The target is a FABP domain-containing protein from Cyclophyllidea.

Target sequence: MEKFLGIWKVESNEDFHKFLNHFGVPSPLARLVASFGSTTEFSRIDENTYEIAISSVKGKTQAAFKLGEEFNEKCSGDTLLKSKITIDNGVMKHFQYGGNDDITTTRTINGELMTVIYNVGDLTCSRIYKRCTK

Starting nanobody, numbered sequentially along the chain: QVQLVESGGGLVQAGGSLRLSCAASGRTFSIDAMGWFRQAPGKERDIVAAIVLFGDSTYYADSVKGRFTISRDNAKNTVYLQMNSLKPEDTAVYYCNALIYDIDKGYVELSWGQGTQVTVSS

The two are predicted to dock like this:
């Protein structure tokens, strides 16, 4: 968990509009909204408890979690997702259930960059986050 | 979750103008983007214009650029489509839509209105 702590800002996208296309969003609209950034912050609350905070132009959400334990994660539609975060061999997996489809997000760190891979059904897409000094 | 009601459609002569309105209700604070799409008989539903509600970004289809303007009312979750210099080719059912998404949490909701007919006579 230690390597993931801090603030991460979206640096680049690779075909991320395809993620929105999977959910039925037409391509011009998907491209328009996929260009907006987000910030992910991981912090330590106590010895065994962490926080994930996600910020964008529309606001901030946050959830406390323990590795390997299910937790509720609030999304923009007031829907509560069932979520779990694990780390194995330096690879973070973030499982989310109860939305339109189940999503598995994989986070890996290489220096100041974090590669985030989203898997939903047969679709895979990615974003690159950069560690923020602010 | 979000309900959309379009208004302002009708019959107009070529070269004329119409103003469409779309009022959103329900979970409107979560809406990330709103847009206008149109469907002519026998054709697919195509995007006309879109606006992101958190920022200044807009999109226009090439066929309407310079003639149509999308705007919003900051006090209400209402978007407008000002349609000027209308052509017979603009004849279609016009649909409002709203997008709520939270990509990092796997949530996407796309809502559609019932549509309003726009007919442009030659």
């Amino acid at each position: 968990m230690e390597k993931f702590l801090g603030i991460w800002k979206v640096e680049s996208n690779e075909d991320f509009h395809k993620f929105l296309n999977h959910f039925g969003v037409p391509s011009p609209l998907a491209r328009l909204v996929a260009s907006f950034g987000s910030t992910t912050e991981f912090s330590r609350i106590d010895e065994n408890t962490y926080e994930i905070a996600i910020s964008s132009v529309k606001g901030k959400t946050q959830a406390a979690f323990k590795l390997g334990e299910e937790f509720n994660e609030k999304c923009s539609g007031d829907t509560l997702l069932k979520s779990k975060i694990t780390i194995d061999n330096g690879v973070m997996k973030h499982f989310q259930y109860g939305g339109n489809d189940d999503i598995t997000t994989t986070r890996t760190i290489n220096g100041e960059l974090m590669t985030v891979i989203y898997n939903v059904g047969d679709l895979t897409c990615s974003r690159i986050y950069k560690r923020c000094t602010k | 979750q979000v309900q959309l009601v379009e208004s302002g459609g009708g019959l107009v002569q070529a070269g004329g103008s119409l103003r469409l309105s779309c009022a959103a209700s329900g979970r409107t604070f979560s809406i990330d983007a709103m847009g206008w799409f149109r469907q002519a008989p026998g054709k697919e539903r195509d995007i006309v214009a879109a606006i992101v509600l958190f920022g200044d970004s807009t999109y226009y289809a090439d066929s309407v650029k310079g003639r149509f303007t999308i705007s919003r009312d900051n006090a209400k979750n209402t978007v407008y489509l000002q349609m000027n210099s209308l052509k017979p080719e603009d004849t279609a059912v016009y649909y409002c839509n709203a997008l709520i998404y939270d990509i990092d949490k796997g949530y996407v909701e796309l809502s559609w209105g019932q549509g309003t007919q726009v007919t442009v006579s030659s």

All structures and outcomes described here are computed predictions, and none is a laboratory measurement.

The first design makes two replacements, A33Y/V52I. The binder's Ala33, in CDR1, only grazes the target's Leu29 and Val33, while Val52, in CDR2, rests against the target's Leu32 and Phe36. The design ranks higher and becomes the parent. Tyr33 lies across the target's Val25, Pro26 and Leu29, and Ile52 meets Leu29 and Val33. Fuller coverage of this nonpolar patch probably helps, though the pair does not reveal each replacement's share.

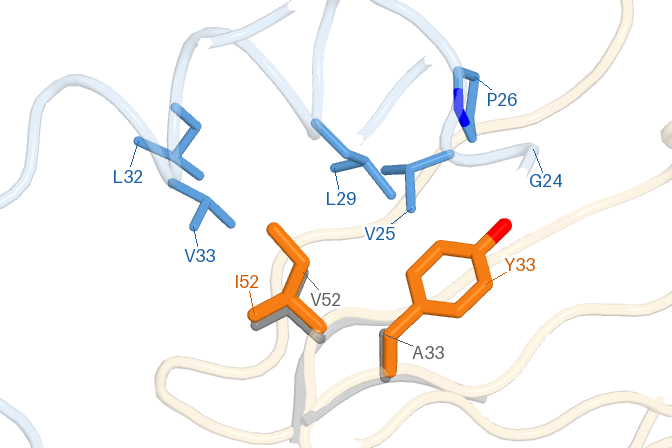
A33Y/V52I near target Val25, Pro26, Leu29 and Val33, with the old binder overlaid on the new pose; old side chains are gray, new ones orange and target residues blue. These views use one predicted model apiece and draw its polar contacts as dashes; the text follows the consensus of the predictions, so the two can differ.

Y59D replaces a CDR2 tyrosine that leans on the target's Pro26, Pro28 and Leu29. Predicted binding is greatly reduced, and Tyr59 stays. The aspartate finds no stable partner. Proline rings pair well with aromatic faces, and a short, charged side chain presumably cannot cover them.

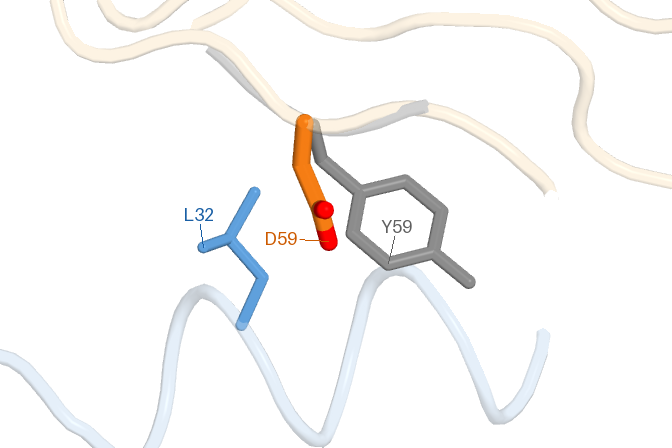
Y59D near target Leu32, with the old binder overlaid on the new pose.

G55A adds a methyl group to a CDR2 glycine that has no lasting contact with the target. The result is a much better predicted binder and the new parent. Ala55 just brushes the target's Leu32 and Phe36, while in CDR3 the binder's Ile103 gains contact with the target's Phe19 and Leu20. The methyl's own contacts seem too light to explain the gain; alanine may also steady the loop by restricting its backbone.

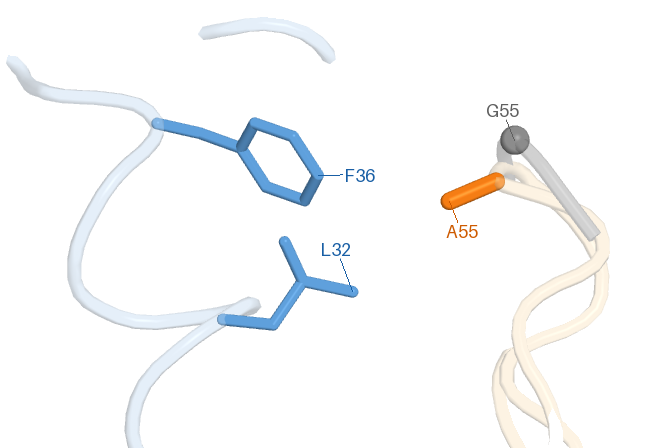
G55A beside target Leu32 and Phe36.

I103G removes the CDR3 side chain that nestles among the target's Phe16, Phe19, Leu20 and Val33. This design ranks far lower and is dropped. Glycine makes only glancing contact with the target's Phe16, Tyr118 and Arg127. It probably leaves a hydrophobic pocket unfilled and makes the loop more flexible.

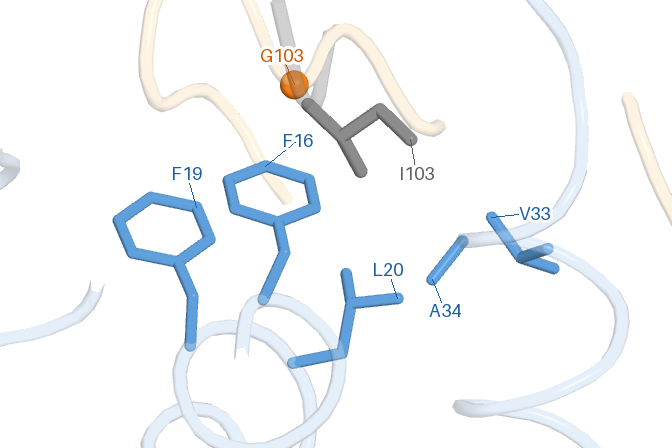
I103G with target Phe16, Phe19, Leu20, Val33 and Ala34.

Y33I exchanges the CDR1 ring, which in this parent covers the target's Val25 and Pro26, for a branched aliphatic group. The replacement is predicted to be harmful and is not kept. Ile33 touches the target's Leu29 instead, the pose shifts, and the binder's Ile52 loses its hold on Leu29 and Val33. Hydrophobic character alone seems insufficient here.

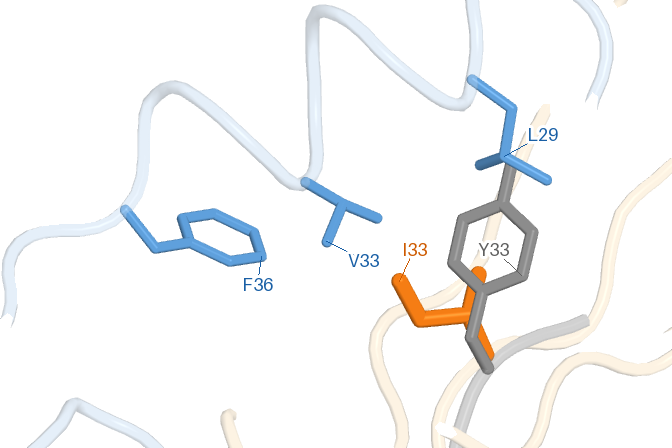
Y33I near target Leu29, Val33 and Phe36, with the old binder overlaid on the new pose.

Y33L puts leucine in place of the same tyrosine over the target's Val25 and Pro26. It gives a much poorer predicted binder, so Tyr33 remains. Leucine also settles against the target's Leu29, with a shifted pose and the same losses at the binder's Ile52. Neither aliphatic shape appears to match the ring's reach, although the contacts do not explain why leucine fares worse.

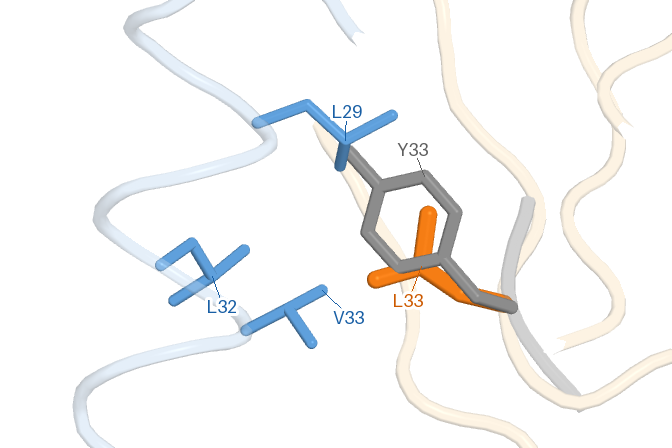
Y33L near target Leu29, Leu32 and Val33, with the old binder overlaid on the new pose.

Y33T/E109W combines another replacement of that tyrosine with one in CDR3, where Glu109 lightly touches the target's Thr79 and Asn100. Predicted binding is sharply reduced, and neither is retained. Trp109 lies against the target's Asn100, but Thr33 has no steady contact, and the binder's Arg27 loses hydrogen bonds to the target's Gly77 and Thr79. Losing the tyrosine is a plausible cause, given the preceding designs, but the tryptophan's effect cannot be separated.

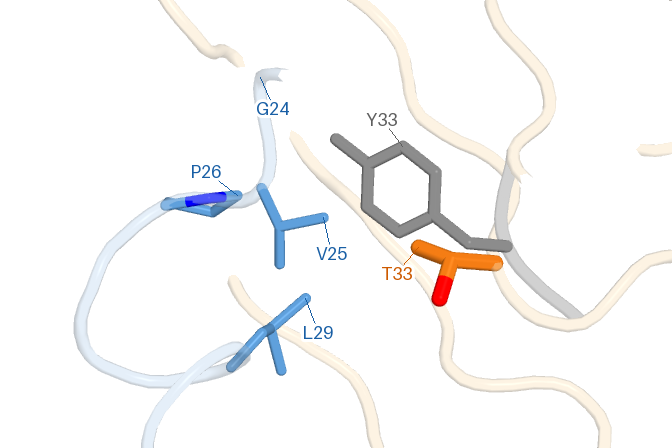
The Y33T replacement with target Gly24, Val25, Pro26 and Leu29.

K105S shortens a CDR3 lysine that runs along the target's Ile54 and hydrogen-bonds to Thr61 and the backbone of Lys74. Its own backbone bonds to the target's Gln96. The design ranks lower, leaving the parent in place. Serine preserves only the bond to Gln96, which needs no particular side chain. It is probably too short to reach the lysine's other polar partners.

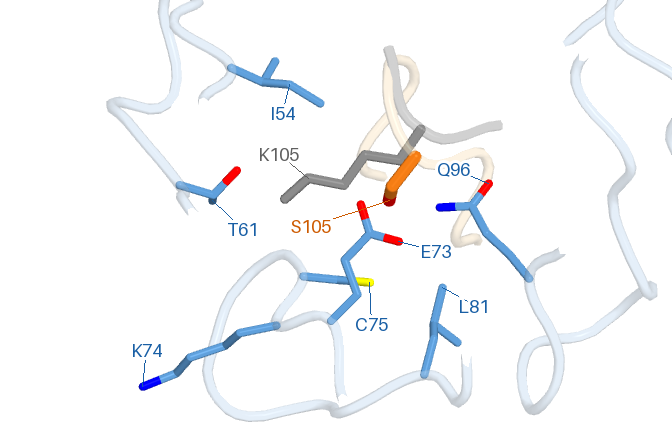
K105S with target Ile54, Thr61, Lys74 and Gln96.

G106M places a long side chain at a CDR3 position where glycine only skims the target's Phe19, Ile103, Tyr118 and Val120. Predicted binding is improved, and this design becomes the parent. Met106 fits closely against those same residues and also reaches the target's Phe16. A flexible, nonpolar chain seems well suited to filling the space that glycine leaves in this largely hydrophobic pocket.

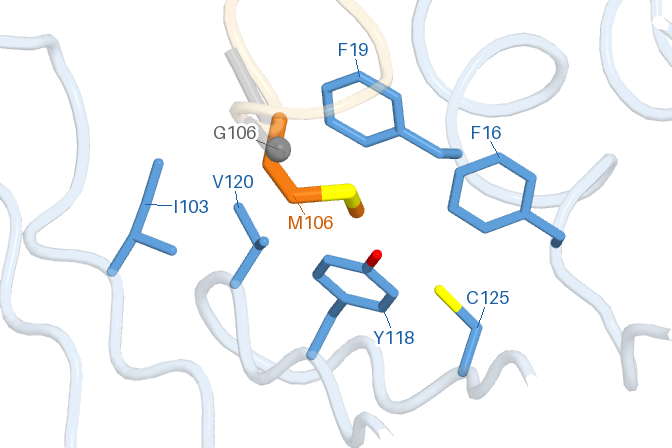
G106M among target Phe16, Phe19, Ile103, Tyr118 and Val120.

Y101D replaces a CDR3 tyrosine whose ring meets the target's Leu20 and Val33 and whose backbone hydrogen-bonds to the target's Lys58 and Ser76. The change is predicted to be very harmful and is discarded. Asp101 keeps the backbone bonds and adds a salt bridge to Lys58, but gives up the nonpolar contacts. The binder's Ile52 and Ile103 also lose touch with Val33. The new charge pair apparently cannot repay the disruption of this hydrophobic cluster.

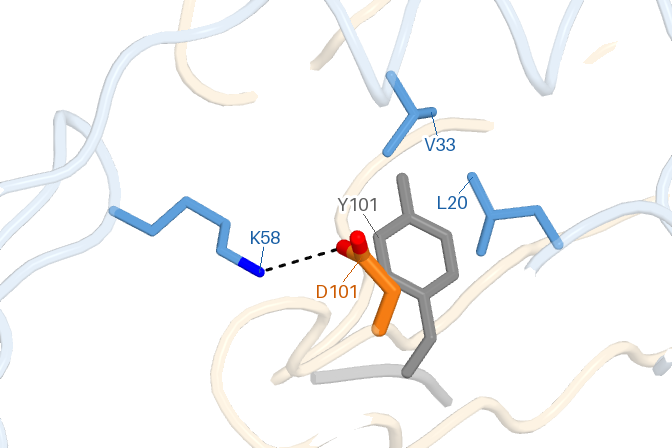
Y101D with target Leu20, Val33 and Lys58.

T58M alters a CDR2 threonine that has only marginal contact with the target's Leu29. Predicted binding is essentially unchanged, and the parent stands. Methionine touches Leu29 just as faintly, suggesting that extra nonpolar surface brings little where the target cannot bury it.

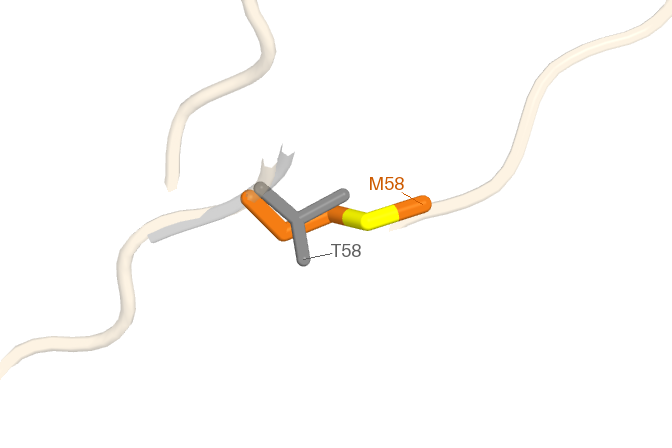
T58M, with no target residue close enough to be drawn.

D32R reverses the charge of a CDR1 aspartate that forms a salt bridge with the target's Lys58. The design ranks far below the parent and is set aside. Arg32 merely grazes the target's Lys58 and Ser76, and the binder's Tyr101 loses its backbone bond to Lys58. Exchanging an attractive charge pair for a repulsive one is the likely cause.

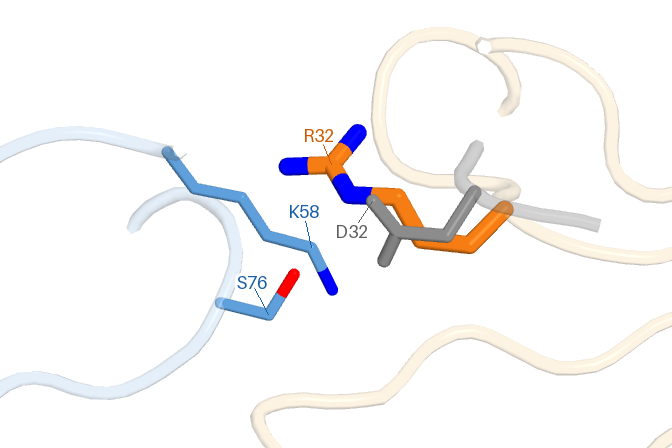
D32R beside target Lys58 and Ser76.

L110F enlarges a CDR3 leucine at the fringe of the target's Phe23. The replacement is predicted to be harmless, but with no clear benefit it is not carried forward. Phe110 does settle against Phe23, while the binder's Asp32 and Phe54 lose close contact with the target's Lys58 and Phe36, respectively. The gain and losses may offset each other.

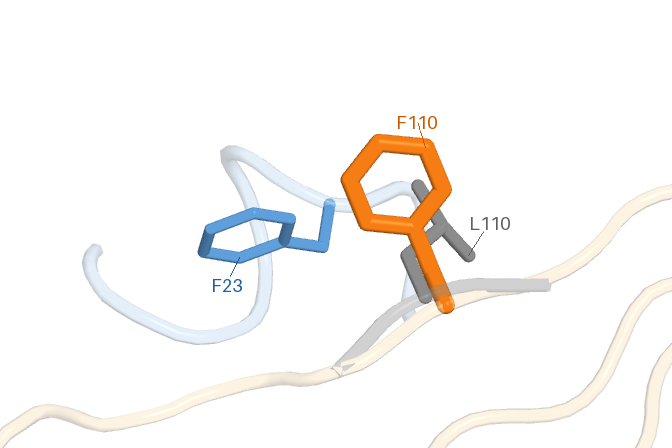
L110F beside target Phe23.

F29P changes a CDR1 phenylalanine that has no persistent partner on the target. The design ranks about level with the parent, which is retained. Proline likewise stays out of contact, so this position seems to contribute little to recognition.

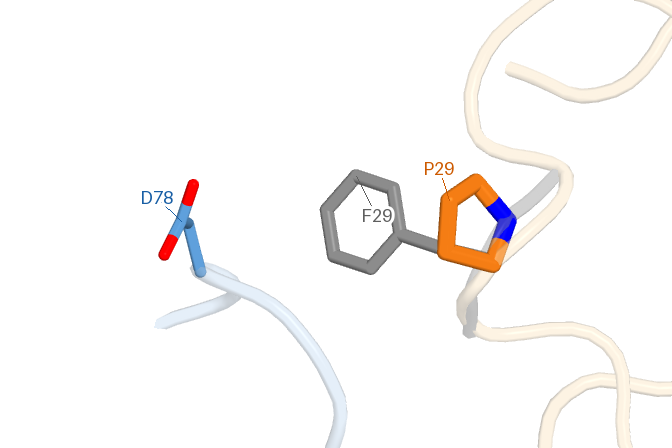
F29P near target Asp78.

A50I adds bulk to a CDR2 alanine that sits against the target's Pro26. It yields a far poorer predicted binder, and Ala50 is kept. Ile50 contacts the target's Leu29, while the binder's Tyr33 leaves Val25 and Pro26 for Val33, and Ile52 loses Leu29. The larger group probably crowds its neighbors out of their favored arrangement.

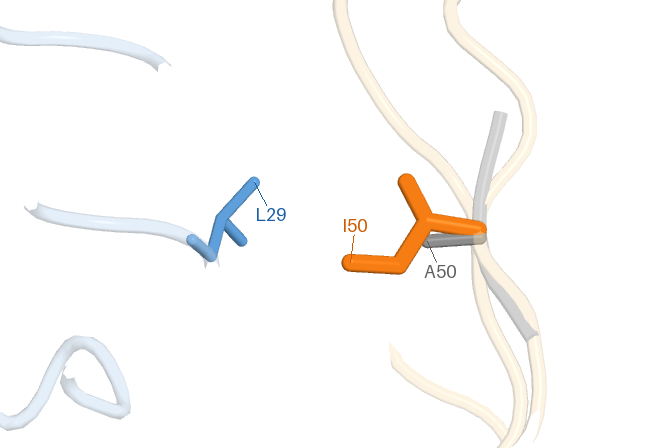
A50I near target Leu29, with the old binder overlaid on the new pose.

Y33I is now made in the parent carrying Met106, where Tyr33 spans the target's Val25, Pro26 and Leu29. Predicted binding is strongly reduced, so the tyrosine stays. Isoleucine holds only Leu29; the binder's Ala50 loses Pro26, and Ile52 moves from Leu29 and Val33 to Leu32. In both backgrounds, the ring appears to support the placement of CDR2.

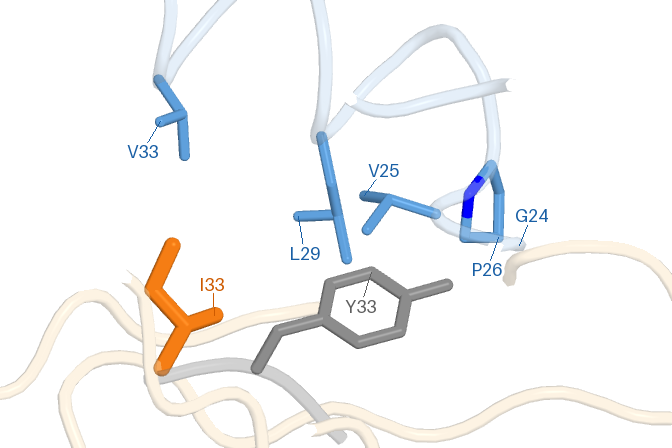
Y33I with target Gly24, Val25, Pro26, Leu29 and Val33.

D104S/Y107H changes two CDR3 residues. Asp104 touches the target's Ile54, hydrogen-bonds to Ser38 and forms a salt bridge with Arg127. Tyr107 lies along the target's Cys75, Thr79 and Leu81, with a hydrogen bond to Thr79. The pair is predicted to be very harmful and is not adopted. Ser104 keeps only the bond to Ser38, and His107 only the contact with Cys75. The lost salt bridge, the smaller ring or both could be responsible.

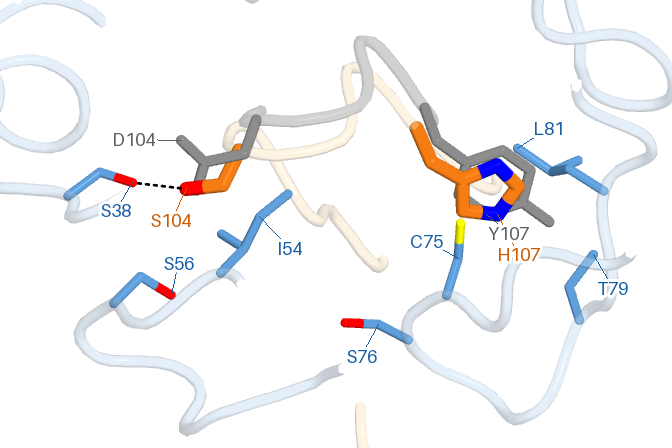
D104S/Y107H with target Ser38, Ile54, Cys75, Thr79 and Leu81.

F54G/D104E removes a CDR2 ring that rests on the target's Phe36 and Val57, and lengthens the aspartate paired with the target's Arg127. The design ranks much lower, and the parent remains. Gly54 scarcely reaches Val57, and the binder's Tyr33 and Ala50 both lose the target's Pro26. Glu104 preserves the aspartate's interactions and adds a hydrogen bond to the target's Tyr129. This points toward the missing ring as the cause, though a cost from glutamate cannot be excluded.

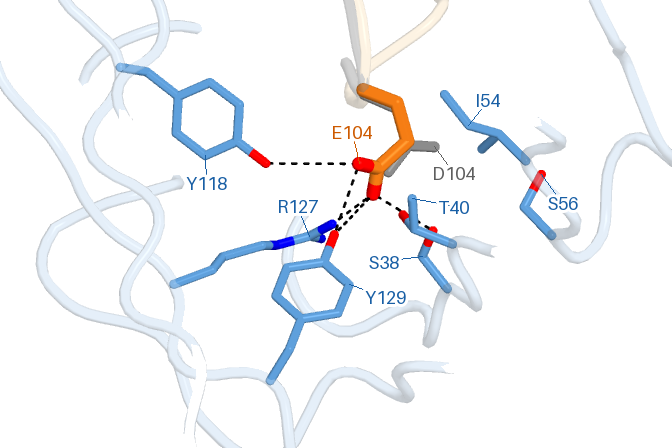
The D104E replacement with target Ser38, Ile54, Arg127 and Tyr129.

The best design overall carries A33Y/V52I/G55A/G106M. It ranks far higher than the starting nanobody, and its interface is predicted with confidence.

Final sequence: QVQLVESGGGLVQAGGSLRLSCAASGRTFSIDYMGWFRQAPGKERDIVAAIILFADSTYYADSVKGRFTISRDNAKNTVYLQMNSLKPEDTAVYYCNALIYDIDKMYVELSWGQGTQVTVSS

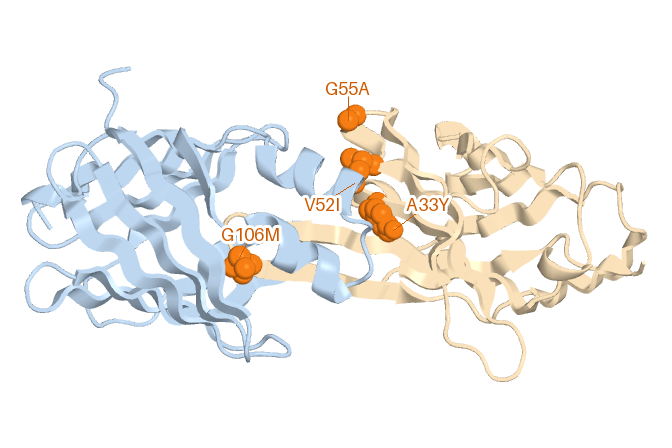
The final complex, with the target pale blue, the binder pale orange and side chains that differ from the start shown as orange spheres.

For this target, the predictions favor a binder that covers the nonpolar surface from the target's Val25 to Phe36 while filling the pocket around its Phe16 and Tyr118. On that surface they favor aromatic rings at binder positions 33 and 59, a small residue at 50 and alanine over glycine at 55. Ile52 and Phe54 complete the cover, although neither is tested alone. In CDR3, Tyr101, Ile103 and Met106 supply the preferred hydrophobic bulk.

The favored polar groups are an acid at binder position 32 facing the target's Lys58 and a long hydrogen-bond donor at 105 reaching its Thr61 and Lys74. An acid at 104 opposite the target's Arg127 and tyrosine at 107 also look worth keeping, on the weaker evidence of paired replacements. The predictions argue against trading interface rings for aspartate or aliphatic groups, emptying the pocket at binder position 103, crowding position 50 or placing a positive charge at 32. The replacements tried at binder positions 29, 58 and 110 make little predicted difference.